Side-chain edits in a minibinder against an FABP-like protein

A tryptophan, flanked by a proline and a leucine at the start of a helix, was the most distinctive residue of the site studied here. It belonged to a fatty acid-binding protein (FABP)-like protein from Parasitengona, the target of a 73-residue minibinder. All structures and binding outcomes were computed predictions, with no experimental support.

Target sequence: MGDQFVGKWKMVHSDGYEEFLRVLGIPWLTRKAAVASPPTLEITKSANSWQIKTESTFKTSVIVFSLGQEFEEERMDGEKIKSTVTLENNVMIQRSKGSVDHTITREVANEVLKIVTIY

Starting binder sequence: MLILPFYKDDDPTLMLKVFIKNKPGGRSSAEIRLYEKDSDGEWRLRDYIKRTDIPYEEALDALLRFKEENGVN

Modelled complex:
């Protein structure tokens, strides 16, 4: 269940990525560096645990979770938030609560991992 | 709404880390490190550059040149 997510992934060009970083307050040089060296993901799973490791030019993050069980993580801007991840119809849905709540969906189709963030 | 597409990245062997300290007046300090994965799977520092108190444009040029010289995409 969810084997399609497992592996190493690299972001390809995204028109909205730099603007997203700008809205988050990431300085000009850091934004240009982030676009020049796009993030990568490594997703692994075991019997009862998932790990998503994100490598970027300005941050390395690792989250470890069990489906349906709330965990704490650090958002890109440093805020500690509470997140829960579920698998629903082959879509990985992460619901996060903090100063602003948001939802991240992850879906694999045609060998592309599409990650959508919704505020 | 932000949409980020990711493609499979089979067995990456190089990794850049960029560390930036922004300063007033469009100036910065930057350190750019290149790591290479060895045959036992460990990341090792292969090369780096460090520039202190330079204009933003020079720091970006240094990053882009470092990437090109080392074949990093």
């Amino acid at each position: 269940m969810g084997d399609q997510f497992v592996g190493k992934w690299k972001m390809v060009h995204s028109d909205g990525y730099e603007e997203f970083l700008r809205v988050l307050g990431i300085p000009w040089l850091t934004r240009k560096a982030a676009v020049a060296s796009p993030p990568t993901l490594e997703i692994t799973k075991s019997a009862n645990s998932w790990q998503i490791k994100t490598e970027s030019t300005f941050k390395t993050s690792v989250i470890v979770f069990s489906l349906g069980q709330e965990f704490e993580e650090e958002r890109m801007d440093g805020e500690k938030i509470k997140s829960t991840v579920t698998l629903e119809n082959n879509v990985m849905i992460q619901r996060s609560k903090g100063s602003v709540d948001h939802t991240i969906t992850r879906e694999v189709a045609n060998e592309v991992l599409k990650i959508v963030t919704i505020y | 709404m932000l949409i980020l597409p990711f493609y499979k990245d089979d067995d990456p062997t190089l990794m850049l880390k960029v560390f930036i300290k922004n300063k007033p007046g469009g100036r910065s300090s930057a350190e750019i490190r290149l790591y290479e994965k060895d045959s036992d799977g460990e990341w090792r520092l292969r090369d780096y550059i460090k520039r202190t108190d330079i204009p933003y444009e020079e720091a970006l040029d240094a990053l882009l040149r470092f990437k090109e010289e080392n074949g990093v995409n």

In the starting model, the binder's first strand paired with target strands around Lys10 and from Leu113 to Thr117. Its second strand lay beside target Glu55 and Thr57, and its helix covered the target helix bearing Trp28 and Leu29. Each mutant was made from, and compared with, the best binder so far, called the incumbent.

The leucine 2 to asparagine mutant was predicted to bind less tightly than the incumbent. On the binder's first strand, Leu2 had rested against target Gly16 and Phe20. The mutant could not be placed reliably, but a polar amide presumably suited this nonpolar patch poorly.

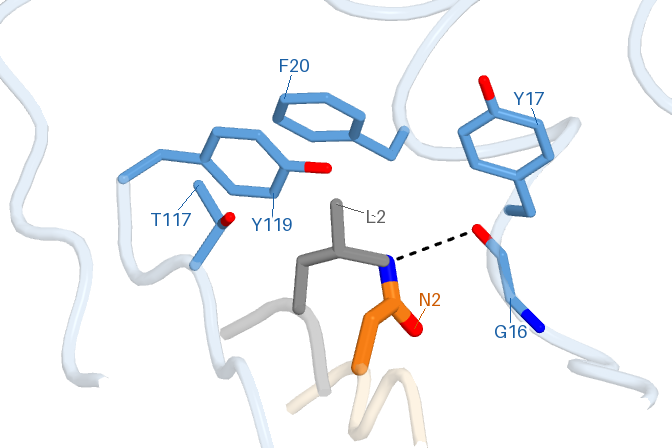
Leucine 2 to asparagine near target Gly16, Tyr17 and Phe20, with the old side chain gray, the new one orange and target residues blue. In every panel, a dashed line is a polar contact in that particular model; the text follows the consensus of the predictions, so the two can differ.

The predicted affinity of the asparagine 22 to leucine mutant decreased. Asn22, on the binder's second strand, had touched target Pro27. No dependable complex emerged with leucine, suggesting that hydrophobicity alone was not enough there.

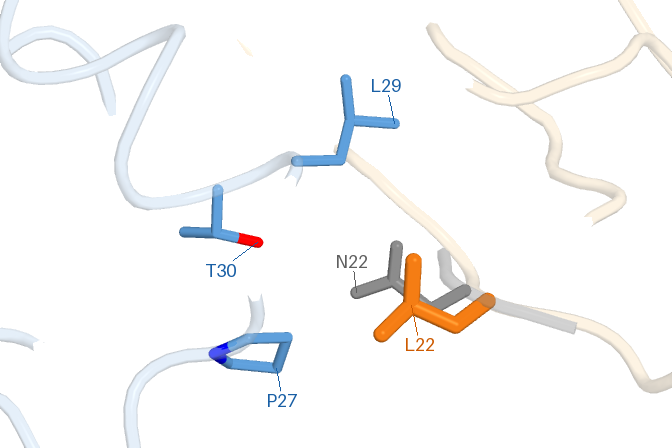
Asparagine 22 to leucine beside target Pro27, Leu29 and Thr30.

Lysine 67 to leucine was predicted to be detrimental to binding. From the binder's helix, Lys67 had lain against target Ala36 and hydrogen-bonded to its backbone. Leucine's shorter reach and lack of a polar tip may have mattered, although the mutant's placement was too uncertain to tell.

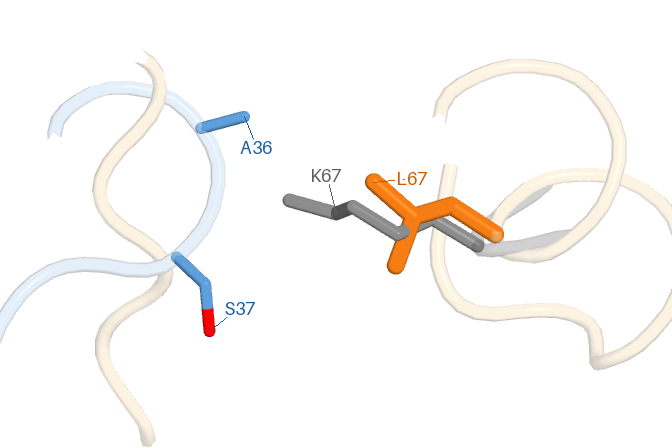
Lysine 67 to leucine, laid onto the earlier design's pose, near target Ala36 and Ser37.

In the asparagine 22 to tyrosine mutant, the modelled interaction was greatly strengthened, and it became the incumbent. Binder Tyr22 kept the contact with target Pro27, reached Leu29, and hydrogen-bonded to both the backbone and side chain of Thr30. Binder Val18 also gained backbone pairing with target Thr57. Given the result with leucine, the benefit probably came from combining a broad ring with a hydrogen-bonding tip.

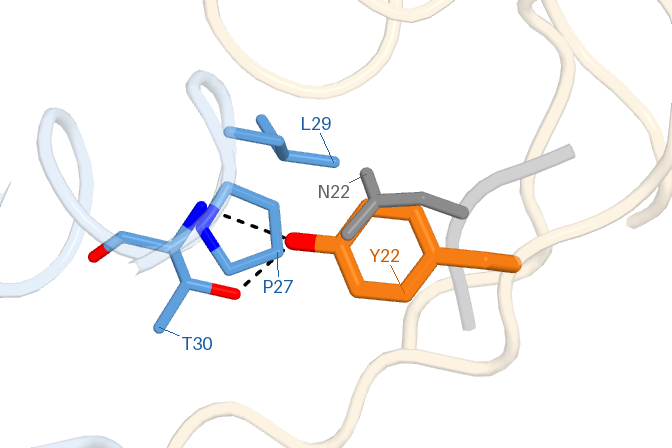
Asparagine 22 to tyrosine beside target Pro27, Leu29 and Thr30.

The mutant combining glutamate 57 to arginine with leucine 63 to tyrosine was predicted to bind far less tightly. On the binder's helix, Glu57 had only grazed target Trp28, while Leu63 had sat against target Ala33. Without a trustworthy model of the complex, the loss could not be traced to either edit.

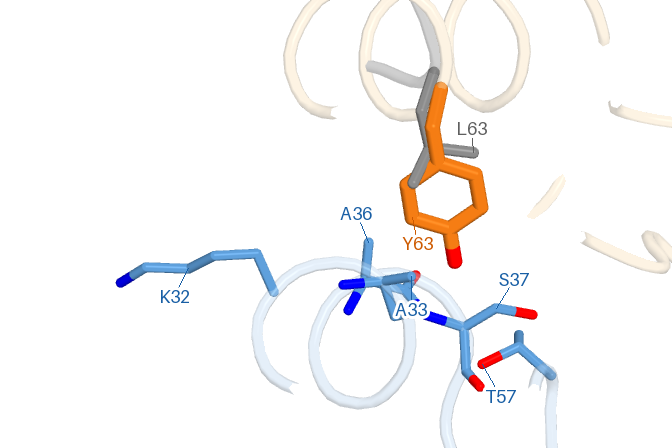
Leucine 63 to tyrosine, laid onto the earlier design's pose, near target Ala33, Ser37 and Thr57.

With phenylalanine 6 to tryptophan, tyrosine 7 to glutamate and leucine 63 to phenylalanine, predicted affinity increased, and all were carried forward. Binder Trp6 occupied the same largely hydrophobic pocket, lined by target Trp9, Met11, Leu41, Leu113 and Ile115, and its larger ring also reached Pro39 and Thr40. Binder Glu7 kept the backbone bond to target Lys10 but gave up target Val112, while binder Phe63 stayed on target Ala33. Fuller packing was a plausible explanation, though no edit was isolated.

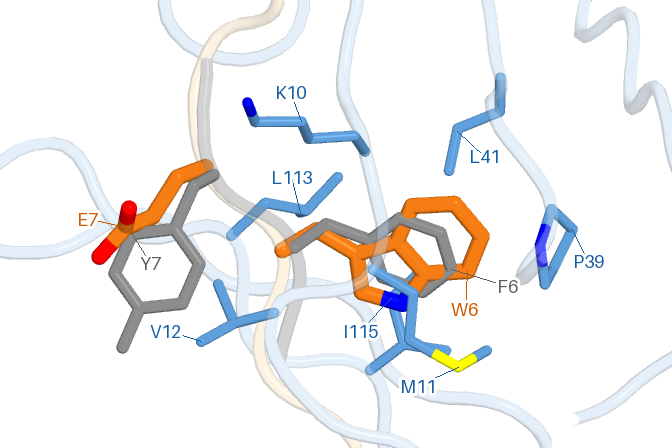
Phenylalanine 6 to tryptophan and tyrosine 7 to glutamate among target Lys10, Met11, Val12, Pro39 and Leu113.

Methionine 1 to leucine was computed to be unfavorable for binding. Both side chains at the binder's terminus touched target Val116 and Ile118. Binder Leu4 lost its contact with target Ser14, but little else accounted for the decline.

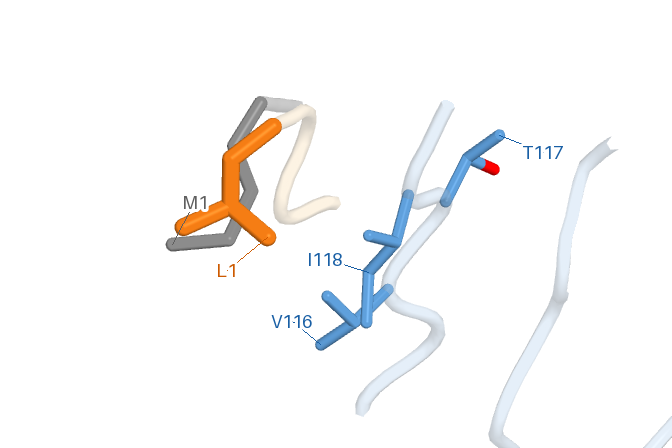
Methionine 1 to leucine beside target Val116 and Ile118.

In the lysine 17 to arginine mutant, the predicted interaction was preserved, and the incumbent stayed. Either residue on the binder's second strand formed a salt bridge with target Glu55 and a hydrogen bond to Thr60. Arginine lacked lysine's bonds to the target backbone at Ser56 and Lys59, so the shared positive charge seemed the more important feature.

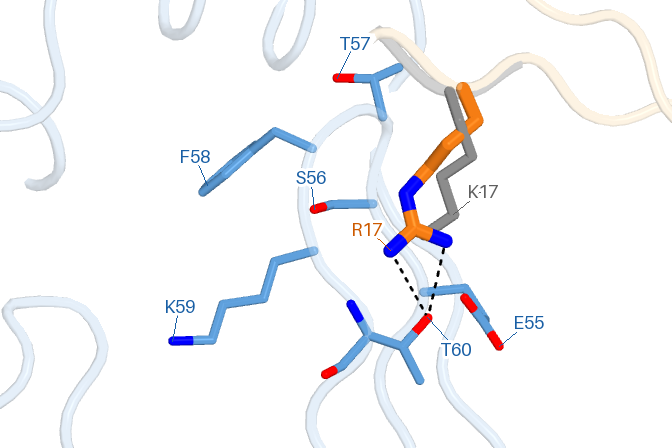
Lysine 17 to arginine near target Glu55, Thr57, Lys59 and Thr60.

The mutant carrying proline 5 to glutamate and valine 18 to methionine was predicted to bind more tightly, and it replaced the incumbent. Binder Pro5 had paired with the backbone of target Val12. Glutamate, which has the amide hydrogen that proline lacks, also paired with target His13, and binder Ile3 gained a backbone bond to target Asp15. The longer binder Met18 reached target Leu29 while staying paired with Thr57. Better strand pairing, added packing or both could have been responsible.

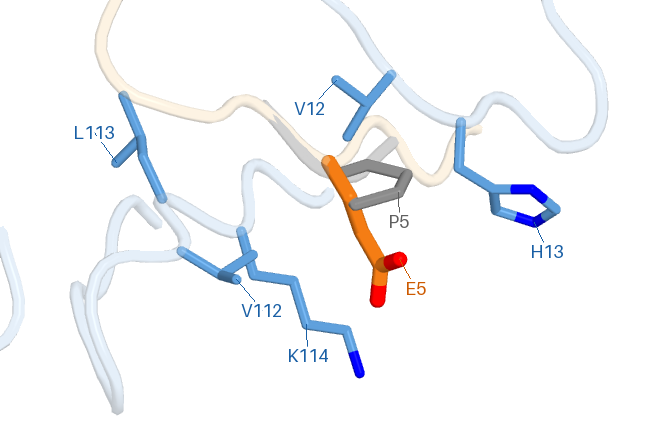
Proline 5 to glutamate beside target Val12, His13 and Val112.

With tryptophan 6 to phenylalanine and methionine 15 to lysine, predicted affinity was maintained, and the mutant was not adopted. The smaller ring remained in its pocket but withdrew from target Pro39 and Thr40. On the binder's second strand, Lys15 added a salt bridge to target Glu55, which methionine had merely touched. The effects may have cancelled, or both may have been small.

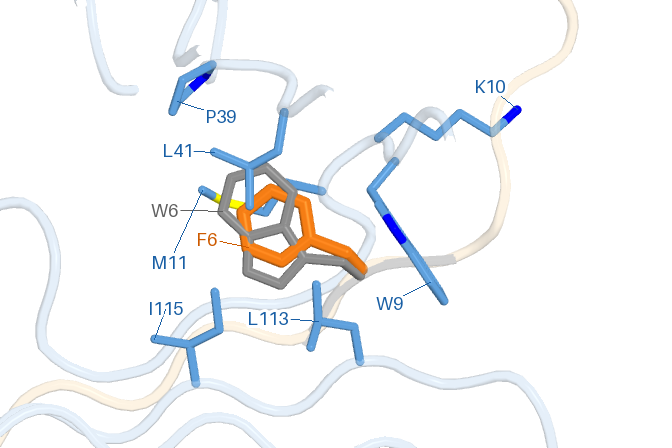
Tryptophan 6 to phenylalanine among target Trp9, Met11, Pro39, Leu41 and Ile115.

Together, methionine 15 to lysine, serine 28 to alanine and tyrosine 56 to glutamate were predicted to benefit binding, and all were kept. Binder Lys15 again replaced a simple contact with a salt bridge to target Glu55. Ala28, on the binder's third strand, only brushed target Leu29, as serine had. On the binder's helix, Glu56 touched target Leu29 as well as Trp28, the tyrosine's partner, and binder Glu57 also settled against that tryptophan. Charge pairing and closer helix packing may both have contributed.

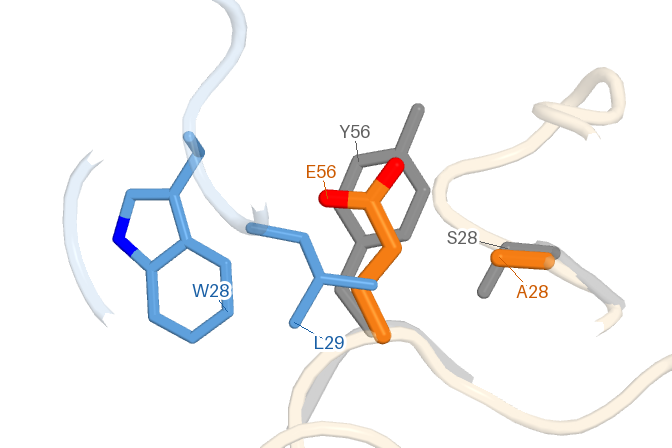
Tyrosine 56 to glutamate and serine 28 to alanine near target Trp28 and Leu29.

The mutant with leucine 2 to glutamate and lysine 15 to glutamate was expected to bind less tightly. Binder Glu2 gained a hydrogen bond to target Thr117, but lost Gly16 and put a charge against Tyr17 and Phe20. Binder Glu15 turned the salt bridge with target Glu55 into an encounter between like charges. Either mismatch could have explained the result.

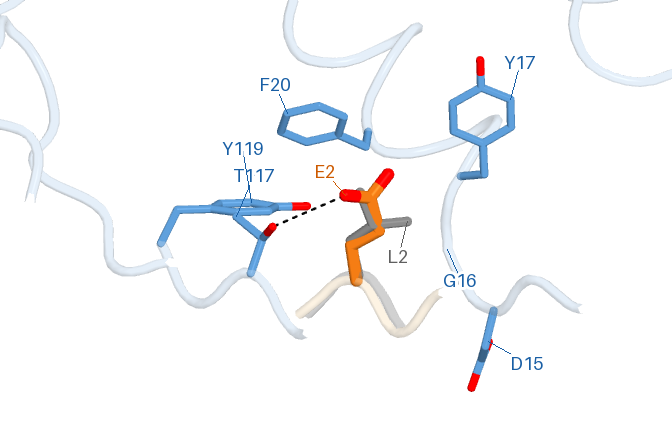
Leucine 2 to glutamate near target Gly16, Tyr17, Phe20 and Thr117.

With glutamate 5 to tyrosine, leucine 16 to alanine and leucine 60 to glutamine, computed affinity fell sharply. Binder Tyr5 kept the strand pairing and added contact with target Lys114. However, binder Gln60 lost leucine's hold on target Trp28, Leu29 and Lys32, and binder Ala16 lost a faint contact with target Ser56 and Thr57. The salt bridges to target Glu55 also disappeared, suggesting that both the binder's helix and its second strand had loosened.

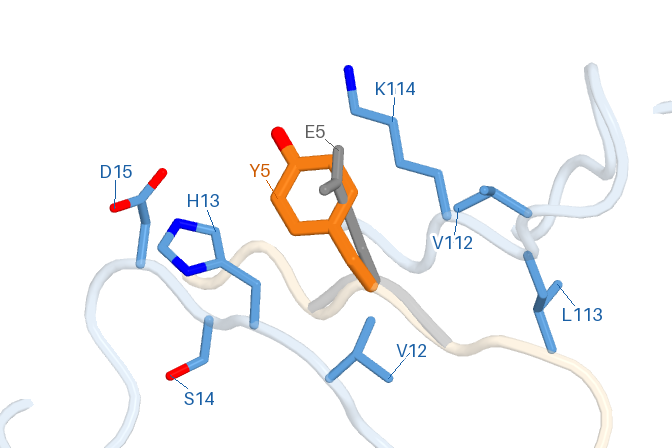
Glutamate 5 to tyrosine beside target His13, Val112 and Lys114.

Leucine 4 to phenylalanine with lysine 8 to valine was predicted to be strongly detrimental. On the binder's first strand, Phe4 retained leucine's contacts with target Met11, Ser14 and Tyr17, although binder Leu2 shifted from target Tyr17 to Tyr119. Binder Val8 still touched target Trp9 but lost the hydrogen bond to the backbone of target Val6. Crowding by the ring and the short reach of valine were both possible causes.

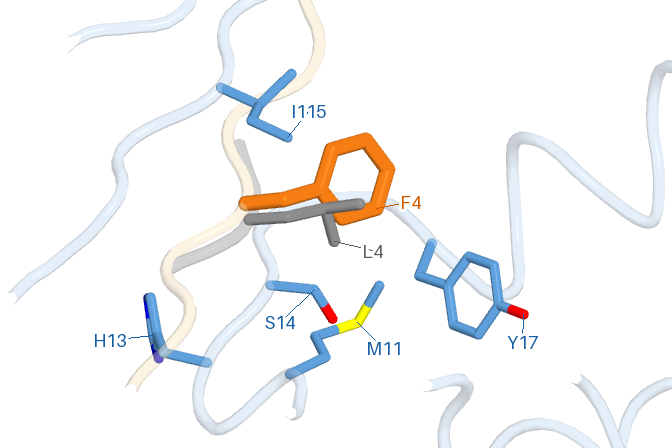
Leucine 4 to phenylalanine among target Met11, Ser14, Tyr17 and Ile115.

In the mutant with glutamate 5 to aspartate, glutamate 7 to phenylalanine and glutamate 56 to valine, the modelled interaction was preserved, leaving the incumbent in place. Binder Asp5 added a salt bridge to target Lys114, binder Phe7 added contact with target Val112, and binder Val56 stayed against target Trp28 and Leu29. With backbone pairing intact, these positions appeared tolerant of different side chains.

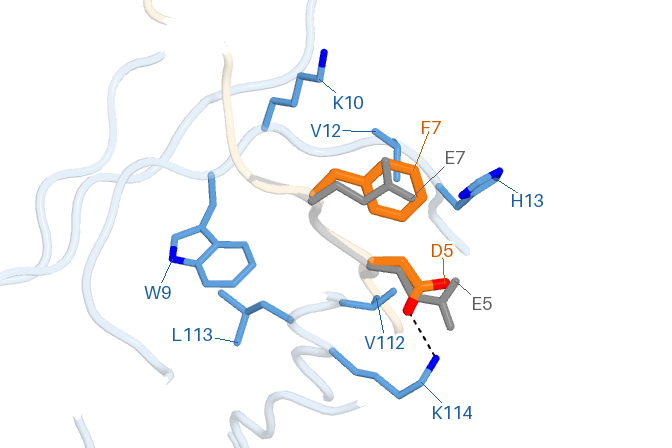
Glutamate 5 to aspartate and glutamate 7 to phenylalanine near target Val12, His13, Val112 and Lys114.

The lysine 8 to alanine mutant was predicted to bind far less tightly. Binder Lys8 had stretched along target Trp9 to bond with the backbone of target Val6. The mutant yielded no convincing bound structure, and a methyl group was probably too short to anchor this end of the strand.

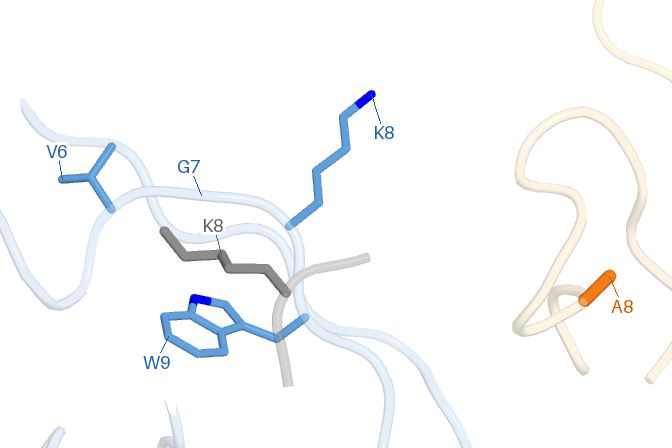
Lysine 8 to alanine, laid onto the earlier design's pose, near target Val6 and Trp9.

The predicted affinity of the lysine 8 to tyrosine mutant was maintained, and lysine was retained. Binder Tyr8 still lay on target Trp9, also touched Glu111, and bonded to the target backbone at Gln4 instead of Val6. Set beside alanine and valine, this suggested that length and a polar tip mattered more than charge.

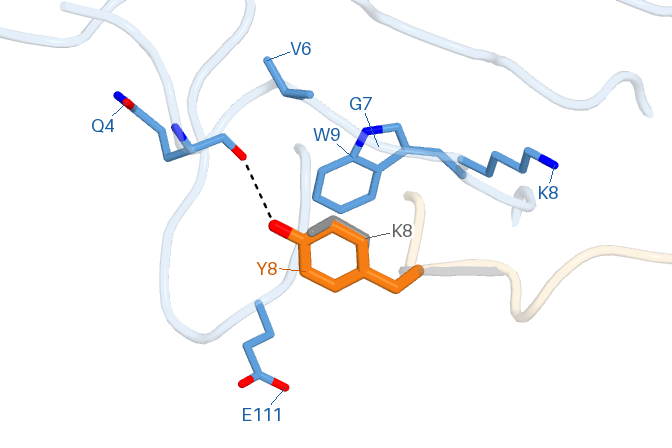
Lysine 8 to tyrosine near target Gln4, Val6, Trp9 and Glu111.

Leucine 4 to proline, glutamate 7 to valine and methionine 18 to threonine were together predicted to impair binding. Binder Pro4, lacking an amide hydrogen, lost the backbone bond to target Ile115 and the contacts with Ser14 and Tyr17. Binder Met1 left target Val116 and Ile118, and binder Leu2 no longer paired with target Thr117. Binder Val7 and Thr18 kept their backbone bonds, but threonine fell short of target Leu29 and Phe58. Fraying of the first strand was a likely contributor, though the edits were not separated.

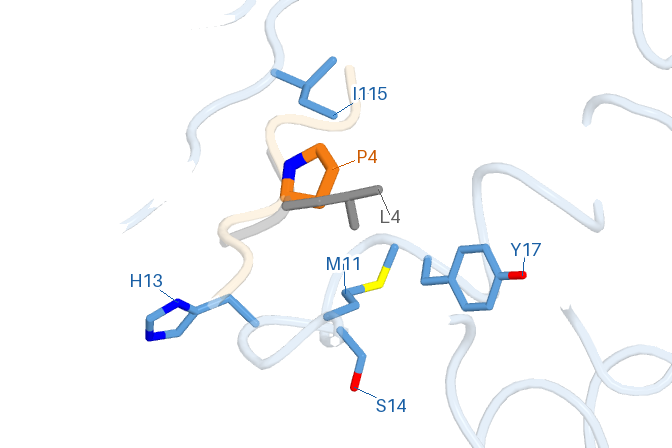
Leucine 4 to proline among target Met11, Ser14, Tyr17 and Ile115.

The best design overall was predicted to bind far better than the starting binder, with a confidently modelled interface. It carried proline 5 to glutamate, phenylalanine 6 to tryptophan, tyrosine 7 to glutamate, methionine 15 to lysine, valine 18 to methionine, asparagine 22 to tyrosine, serine 28 to alanine, tyrosine 56 to glutamate and leucine 63 to phenylalanine.

Final binder sequence: MLILEWEKDDDPTLKLKMFIKYKPGGRASAEIRLYEKDSDGEWRLRDYIKRTDIPEEEALDAFLRFKEENGVN

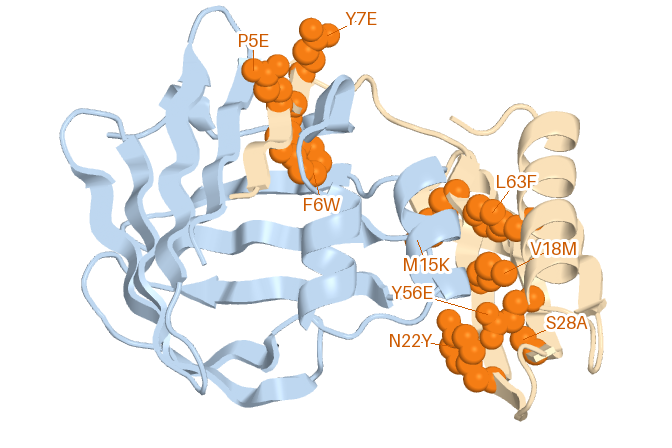
The whole final complex, with the target pale blue, the binder pale orange and side chains that differ from the start as orange spheres.

The predictions favored a binder whose first strand paired continuously with the target, with methionine at position 1, leucines at 2 and 4, an aromatic ring at 6 and a long, polar-tipped side chain at 8. On the second strand, tyrosine at 22 gave the clearest gain from a single edit. Positive charges at binder positions 15 and 17 appeared to suit target Glu55, and nonpolar side chains at 18 and 60 the patch around target Leu29. The favored helix also carried phenylalanine at 63 and lysine at 67, while binder positions 5, 7 and 56 allowed more variety.

The predictions disfavored asparagine at binder position 2, alanine at 8, and leucine at 1, 22 or 67. On the weaker evidence of combined edits, they also argued against negative charge at 2 or 15, proline or phenylalanine at 4, valine at 8, glutamine at 60, and arginine at 57 together with tyrosine at 63.